# Nanobody edits against an Mrr domain protein

The target was a Rhodobacterales protein containing an Mrr domain, of the type IV restriction endonuclease family.

Target sequence: MKNVFLARRIVRLIEGAKINVTTEAASHSAIAALLAAQGMDVRSEVRLSAKSRVDLMVETIAIEVKTGHRRADILRQIKRYSEIDEVSEVILATAIAFPKSIKELGGKKLHIASLSRGWL

The site combined strands (V46 to S49, M57, V58) with loop residues including R43, E59, I84, D85 and E86. The binder was a nanobody, numbered here sequentially.

Starting sequence: DVQLVESGGGLVHPGGSLRLSCAASGRTFSINKMGWFRQAPGKDREFVAAISLIGRKTYYADSVQGRFTISRDNDKNSVYLQMNSLKPEDTAVYYCAATRILAFSGKPEAFDYWGRGTQVTVSS

This is the structural model for those sequences.
């Protein structure tokens, strides 16, 4: 499946699951296992540059997990990911409420995946 | 902990073709990009081509664009450089290089691991 909807599929999978959010490491591991079970080639702790490392990647989609940081700090961090040519889209998986109006970052699409929805 | 071994160099007439191979061994799962540099006598090592091992993005120096093709075989931890329409200016030692960093840089300092090199000579 080589289509433009892979990022949306990843978001739906994350949001439909009960993801452990007690630590970012627990969330990171749970998401990696979830996506791998769907046949995706999930890479962890990928160095994007000398100064940047992202939690997960699937194809060219960067996935960052954040559970307890300030919104401005999170956005500043993930903006650095969008500046890397090899990254086509960014998914932020978070328990923190984010405005749905934020849909782009550095000219690339930003997707917000709620870690809290699967617990309802 | 990563070793790179090149093969496929040799002597060829102008207009000819060669295929270089580079096999990676050791702790290769941390490698995100592999590529080729070359160095002619008395000159600086220069970037030739690279390929991302995440995704499929390739990069070429302007001087080889359209003549050289880089490819990979993930099952064999190998990359290949198909060199067509070879010119005397392509004569150099060709080095395989690898890095843990995904973002492209054509600078040798951006690469963590290097092969021993293989000689390519294009001569009448």
């Amino acid at each position: 499946m080589k289509n433009v909807f892979l990022a949306r599929r990843i978001v739906r999978l994350i949001e439909g699951a009960k993801i452990n959010v007690t630590t970012e490491a627990a969330s990171h591991s749970a998401i990696a296992a979830l996506l791998a079970a769907q046949g995706m080639d999930v890479r962890s702790e990928v160095r994007l540059s000398a100064k940047s490392r992202v939690d997960l990647m699937v194809e060219t989609i960067a996935i960052e997990v954040k559970t307890g940081h300030r919104r401005a700090d999170i956005l500043r961090q993930i903006k650095r990911y969008s500046e890397i040519d090899e990254v086509s889209e960014v998914i932020l998986a978070t328990a923190i409420a984010f405005p749905k109006s934020i849909k782009e970052l550095g000219g690339k699409k930003l997707h917000i995946a709620s870690l809290s929805r699967g617990w309802l | 902990d990563v070793q790179l071994v090149e093969s496929g160099g040799g002597l060829v007439h102008p207009g000819g073709s060669l295929r270089l191979s580079c096999a990676a061994s050791g702790r290769t799962f941390s490698i995100n990009k592999m590529g080729w540099f070359r160095q002619a006598p008395g000159k600086d090592r220069e970037f030739v081509a690279a390929i991302s091992l995440i995704g499929r993005k390739t990069y070429y120096a302007d001087s080889v664009q359209g003549r050289f093709t880089i490819s990979r075989d993930n099952d064999k931890n190998s990359v290949y450089l198909q060199m067509n329409s070879l010119k005397p200016e392509d004569t150099a030692v060709y080095y395989c290089a690898a890095t843990r960093i995904l973002a492209f840089s054509g600078k040798p300092e951006a690469f963590d691991y290097w092969g021993r090199g293989t000689q390519v000579t294009v001569s009448s």

Initially, the binder's CDR3 paired backbones with the target's R47 and L48, CDR1 reached R43, and K33 and Y59 of the binder met the target's E86. All structures and binding outcomes here were computed, not measured. Each mutant was built on and compared with the reference, the best design so far.

## Mutant 1

Once F to M at position 29, I to S at 54, R to W at 100 and A to Y at 103 were introduced, predicted binding became much weaker. No reliable pose emerged. The binder's A103 had lain against the target's I84, where tyrosine may have been too bulky, though no edit was isolated.

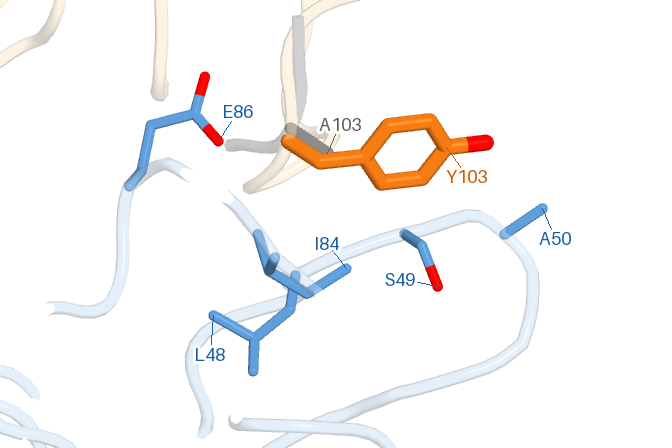
A to Y at 103, overlaid on the earlier pose near target L48 and I84, with the old side chain gray, the new orange and target residues blue. Each close-up shows one of several predicted models, with close polar atoms joined by dashes; the discussion ignores those that don't recur across predictions.

## Mutant 2

As for G to P at position 55, Y to D at 59, L to Y at 102 and F to Y at 104, the binder ended up binding far worse in prediction. Its placement was uncertain. Aspartate replaced a hydrogen-bond donor beside the target's acidic E86, and tyrosine may have crowded the leucine's place against target L48 and M57.

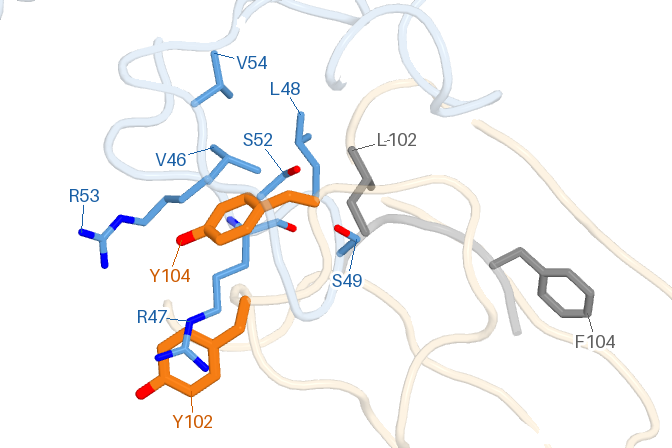
L to Y at 102 and F to Y at 104, overlaid on the earlier pose near target V46 to S49.

## Mutant 3

Predicted affinity after F to Y at position 29 and N to D at 32 stood below the reference's. The binder's N32 had hydrogen-bonded to the target's R43. Aspartate might have suited that arginine, but without a trustworthy pose the loss went unexplained.

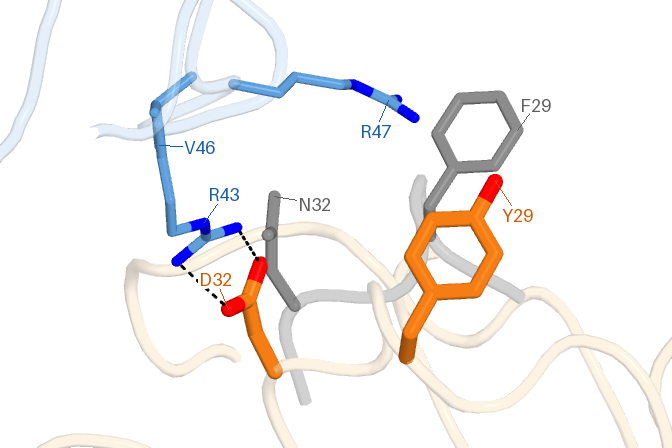
N to D at 32 and F to Y at 29, with target R43, V46 and R47.

## Mutant 4

With R to E at position 100 and F to Y at 111, the binder became tighter in prediction, and the new reference. In CDR3, R100 had put positive charge beside the target's R47; glutamate only grazed that residue but probably relieved the repulsion. Position 111 made no lasting contact, although its contribution could not be excluded.

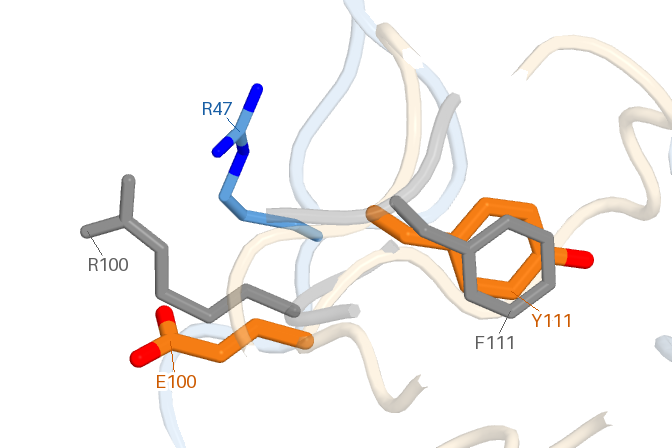
R to E at 100 and F to Y at 111, with target R47.

## Mutant 5

As for I to T at position 54 and D to A at 112, modelled binding ended up worse. In CDR2, I54 had rested against the target's R43, and the smaller threonine lost that contact here. Position 112 stayed clear of the target.

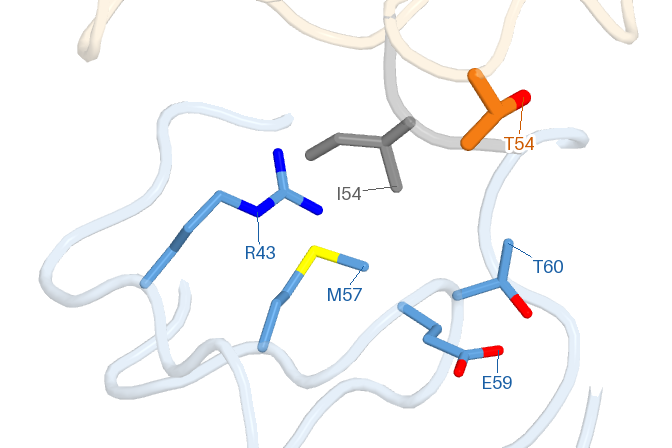
I to T at 54, with target R43, M57 and E59.

## Mutant 6

Computed affinity after F to Y at position 29 and I to A at 54 fell below the reference's. Both positions lost touch with the target's R43, and alanine merely brushed target E59, probably too little to compensate.

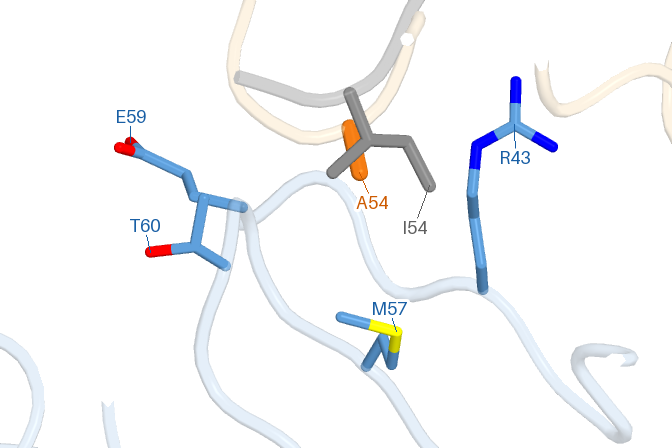
I to A at 54, with target R43 and E59.

## Mutant 7

Once I to T at position 54 and G to P at 106 were introduced, predicted binding weakened. Threonine again lost the target's R43, and proline made no contact. A new salt bridge from the binder's D112 to target R47 apparently did not offset this.

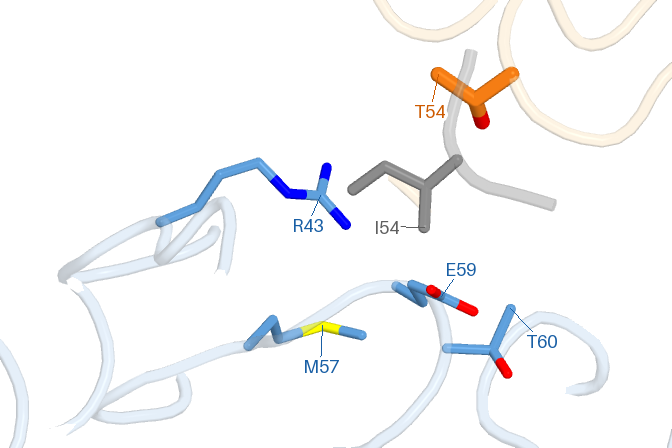
I to T at 54, beside target R43, M57 and T60.

## Mutant 8

With F to S at position 29, S to G at 30 and I to T at 54, the binder ended up worse in prediction. The binder's D112 again bridged to the target's R47, but contact with target R43 thinned: position 29 let go, and threonine only skimmed it. Position 30 remained disengaged.

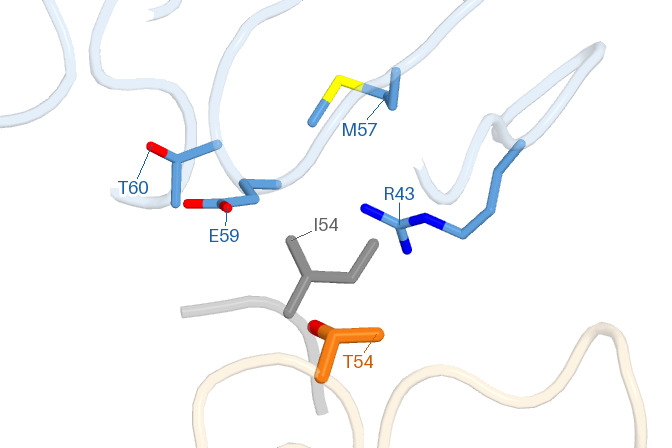
I to T at 54, near target R43 and E59.

## Mutant 9

Predicted affinity after F to S at position 29, S to A at 52, I to T at 54 and R to G at 56 stood far above the reference's, and all four were carried forward. Threonine now nestled against the target's R43 and M57 and hydrogen-bonded to the E59 backbone. The binder's I31 backbone also bonded to target R43, while its Y59 and L102 gained packing against target E86 and V46, respectively.

Threonine had not managed this earlier, even alongside S29. Perhaps A52 and G56, with little or no target contact themselves, let CDR2 settle differently.

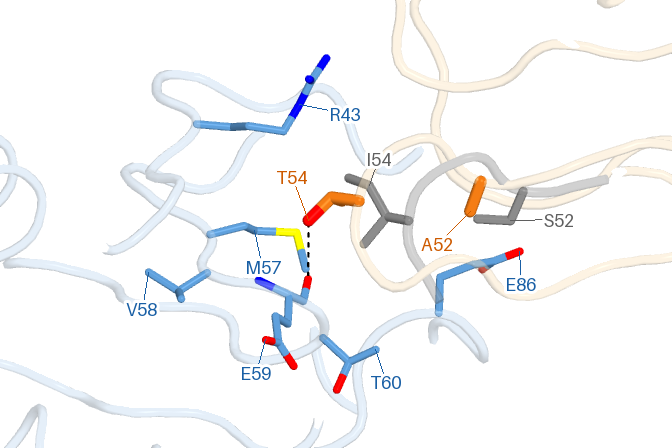
I to T at 54 and S to A at 52, with target R43, M57, E59 and E86.

## Mutant 10

Once K to L at position 33, G to R at 55, Y to Q at 59 and I to L at 101 were introduced, predicted binding became much weaker. No dependable pose remained. The binder's K33 had already disengaged, but G55 lay near the target's E59 and T60, Y59 bonded to target E86, and I101 leaned on target R47 and S49. Disturbing any of these could have mattered.

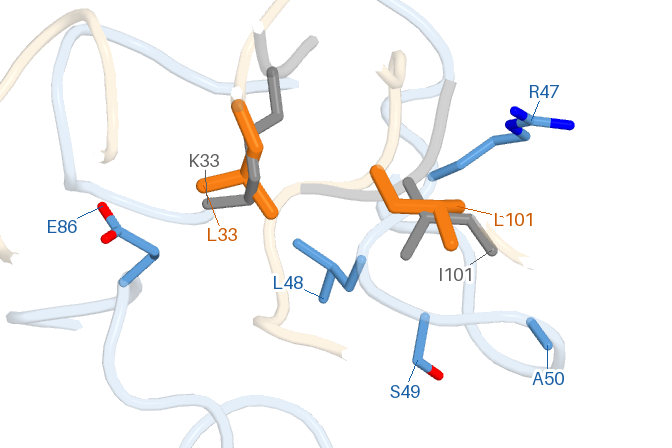
I to L at 101 and K to L at 33, with target R47, S49 and E86.

## Mutant 11

As for T to S at position 54, Y to F at 59, E to D at 100 and L to M at 102, modelled binding ended up far worse. The pose was unresolved. These conservative edits all altered working side chains, including the binder's E100, by now salt-bridged to the target's R47, which suggested a fit sensitive to length and shape.

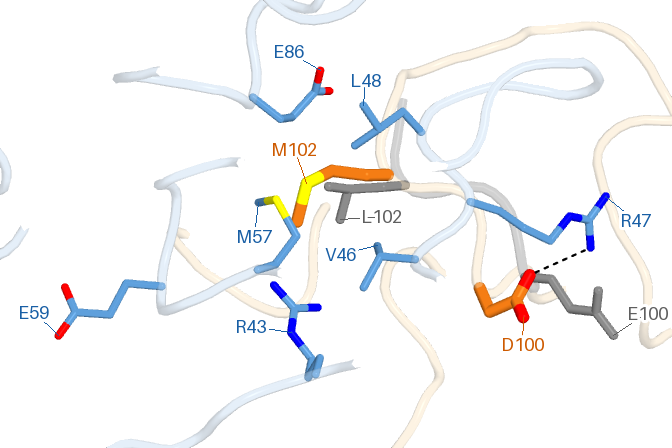
L to M at 102 and E to D at 100, with target R47, L48 and M57.

## Mutant 12

Computed affinity after L to F at position 53, G to V at 55 and L to I at 102 stood far below the reference's. Isoleucine kept the leucine's contacts. However, the binder's I31 and F53 no longer reached the target's R43, and its T54 left both R43 and M57. Bulkier residues probably displaced CDR2, outweighing new CDR3 contacts with target R47 and S49.

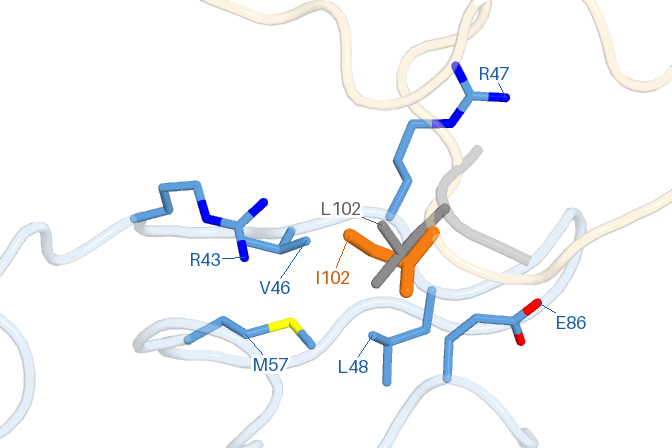
L to I at 102, with target V46, L48, M57 and E86.

## Mutant 13

With T to N at position 54 and Y to F at 59, the binder became much weaker in prediction. Asparagine kept the target's M57 and E59 contacts and traded packing against R43 for a hydrogen bond. Phenylalanine still lay against target E86 but lacked the hydroxyl to bond with it, a plausible though unisolated cause.

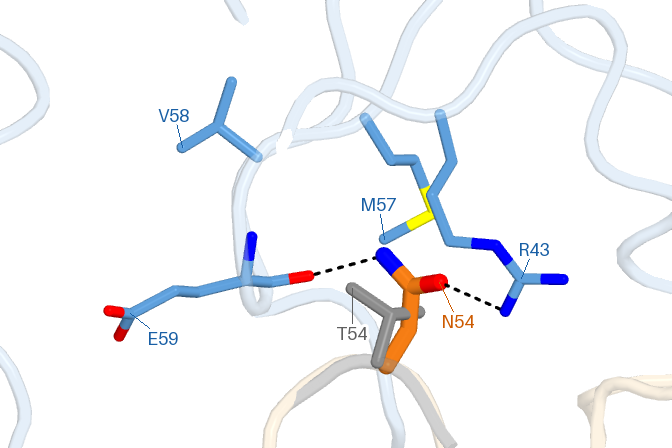
T to N at 54, with target R43, M57 and E59.

## Mutant 14

As for T to D at position 99, G to P at 106 and D to A at 112, modelled binding ended up better, making this the reference. None of these CDR3 positions held the target before or after, and the binder's Y59 lost packing against target E86 while keeping its hydrogen bond. The contacts did not explain the gain; proline may have stiffened the loop.

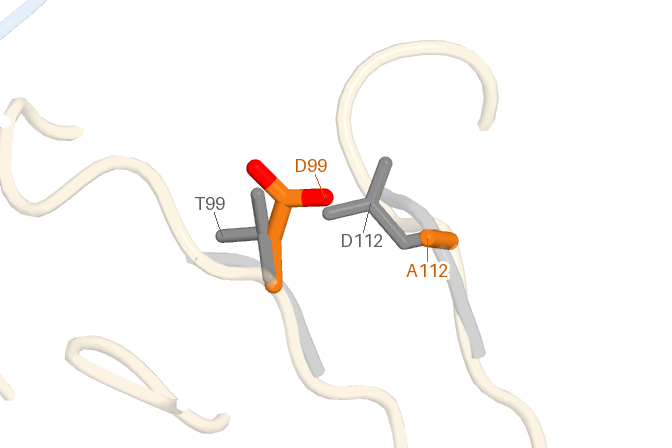
T to D at 99 and D to A at 112, with no target residue close enough to draw.

## Mutant 15

Predicted affinity after T to W at position 54 and E to Q at 100 stood below the reference's. Tryptophan lay against the target's D41 and R43, abandoning M57 and E59. Neutral glutamine still touched target R47 but could not form the salt bridge. Either loss could have contributed.

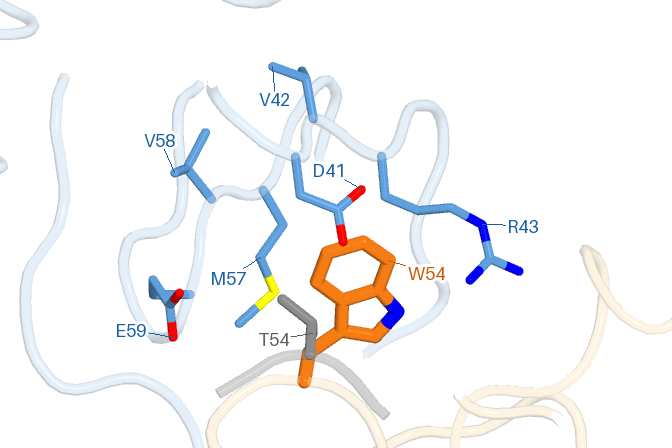
T to W at 54, with target D41, R43 and M57.

## Mutant 16

Once L to I at position 102, A to G at 103 and F to W at 104 were introduced, predicted binding became much weaker. Their backbone bonds survived, and tryptophan added contact with the target's E86. Elsewhere, despite some new contacts, the binder's I31 lost target R43 and its T54 lost target M57 and the E59 backbone bond, suggesting a shifted fit.

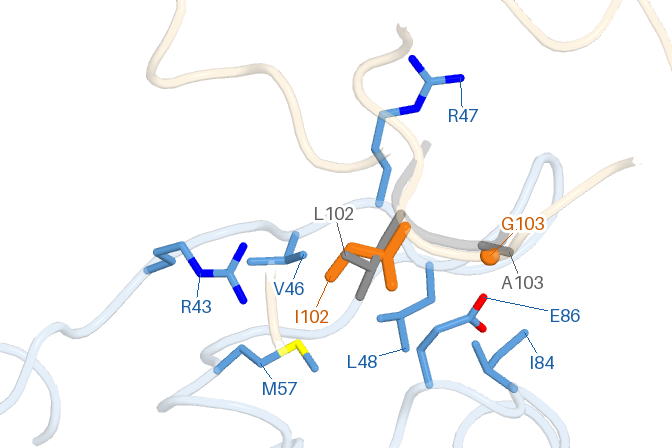
L to I at 102 and A to G at 103, with target R47, L48 and M57.

## Mutant 17

With A to K at position 52, Y to S at 59 and L to N at 102, modelled binding ended up far worse. No credible pose was found. Polar asparagine probably suited the target's V46, L48 and M57 poorly, serine may have fallen short of target E86, and lysine added bulk nearby.

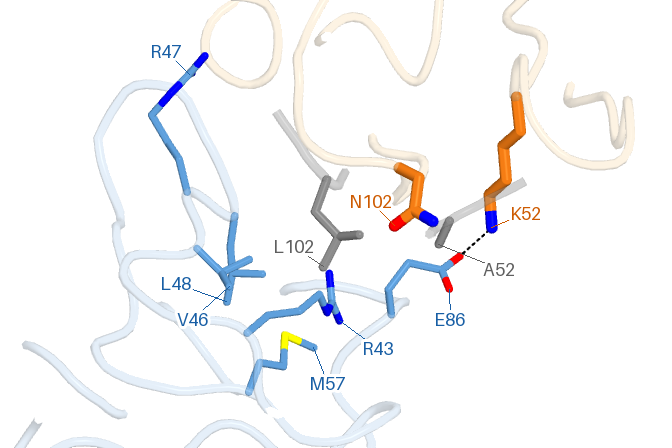
L to N at 102 and A to K at 52, with target L48, M57 and E86.

## Mutant 18

Computed affinity after S to N at position 30, I to L at 31, T to I at 54 and A to L at 103 stood far below the reference's. Isoleucine touched the target's V46 but lost the E59 backbone bond, and CDR1 lost its hydrogen bonds to target R43. L103 reached target S49 and I84, perhaps levering the binder's L102 away from target V46 and M57.

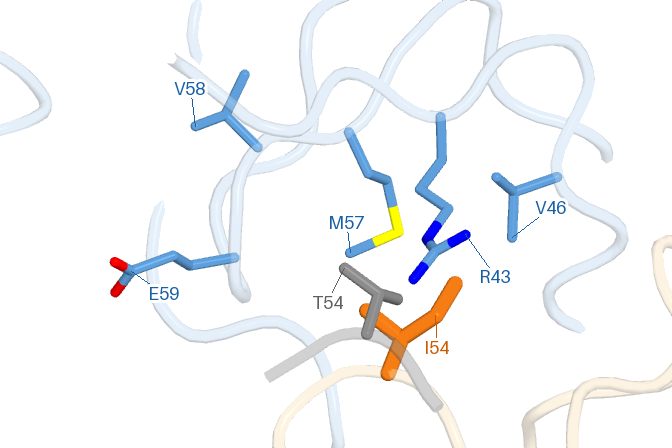
T to I at 54, with target R43, V46 and M57.

## What this target wants

Mutant 14 was best overall, combining its edits with those of mutants 4 and 9. It had a confidently modelled interface and far better predicted binding than the start.

Final sequence: DVQLVESGGGLVHPGGSLRLSCAASGRTSSINKMGWFRQAPGKDREFVAAIALTGGKTYYADSVQGRFTISRDNDKNSVYLQMNSLKPEDTAVYYCAADEILAFSPKPEAYAYWGRGTQVTVSS

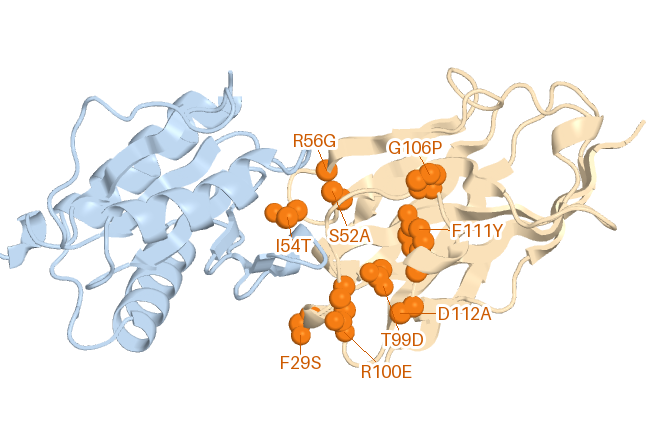
The final complex, with target pale blue, binder pale orange and side chains differing from the start as orange spheres.

The predictions favored CDR3 backbone pairing with the target's R47 and L48, with leucine at binder position 102 against target V46, L48 and M57, flanked by I101, a small A103 and F104. They favored glutamate at 100 opposite target R47, and tyrosine at 59 donating a hydrogen bond to target E86.

The binder's I31 and N32 held target R43. Threonine at 54 linked target R43, M57 and E59, but paid off only in designs also carrying A52 and G56. Glycine at 55 bonded to the target's E59 backbone.

The predictions argued against positive charge at 100, bulk at 55 or 103, and replacing Y59 or L102. Because edits always came in groups, these preferences remained inferences.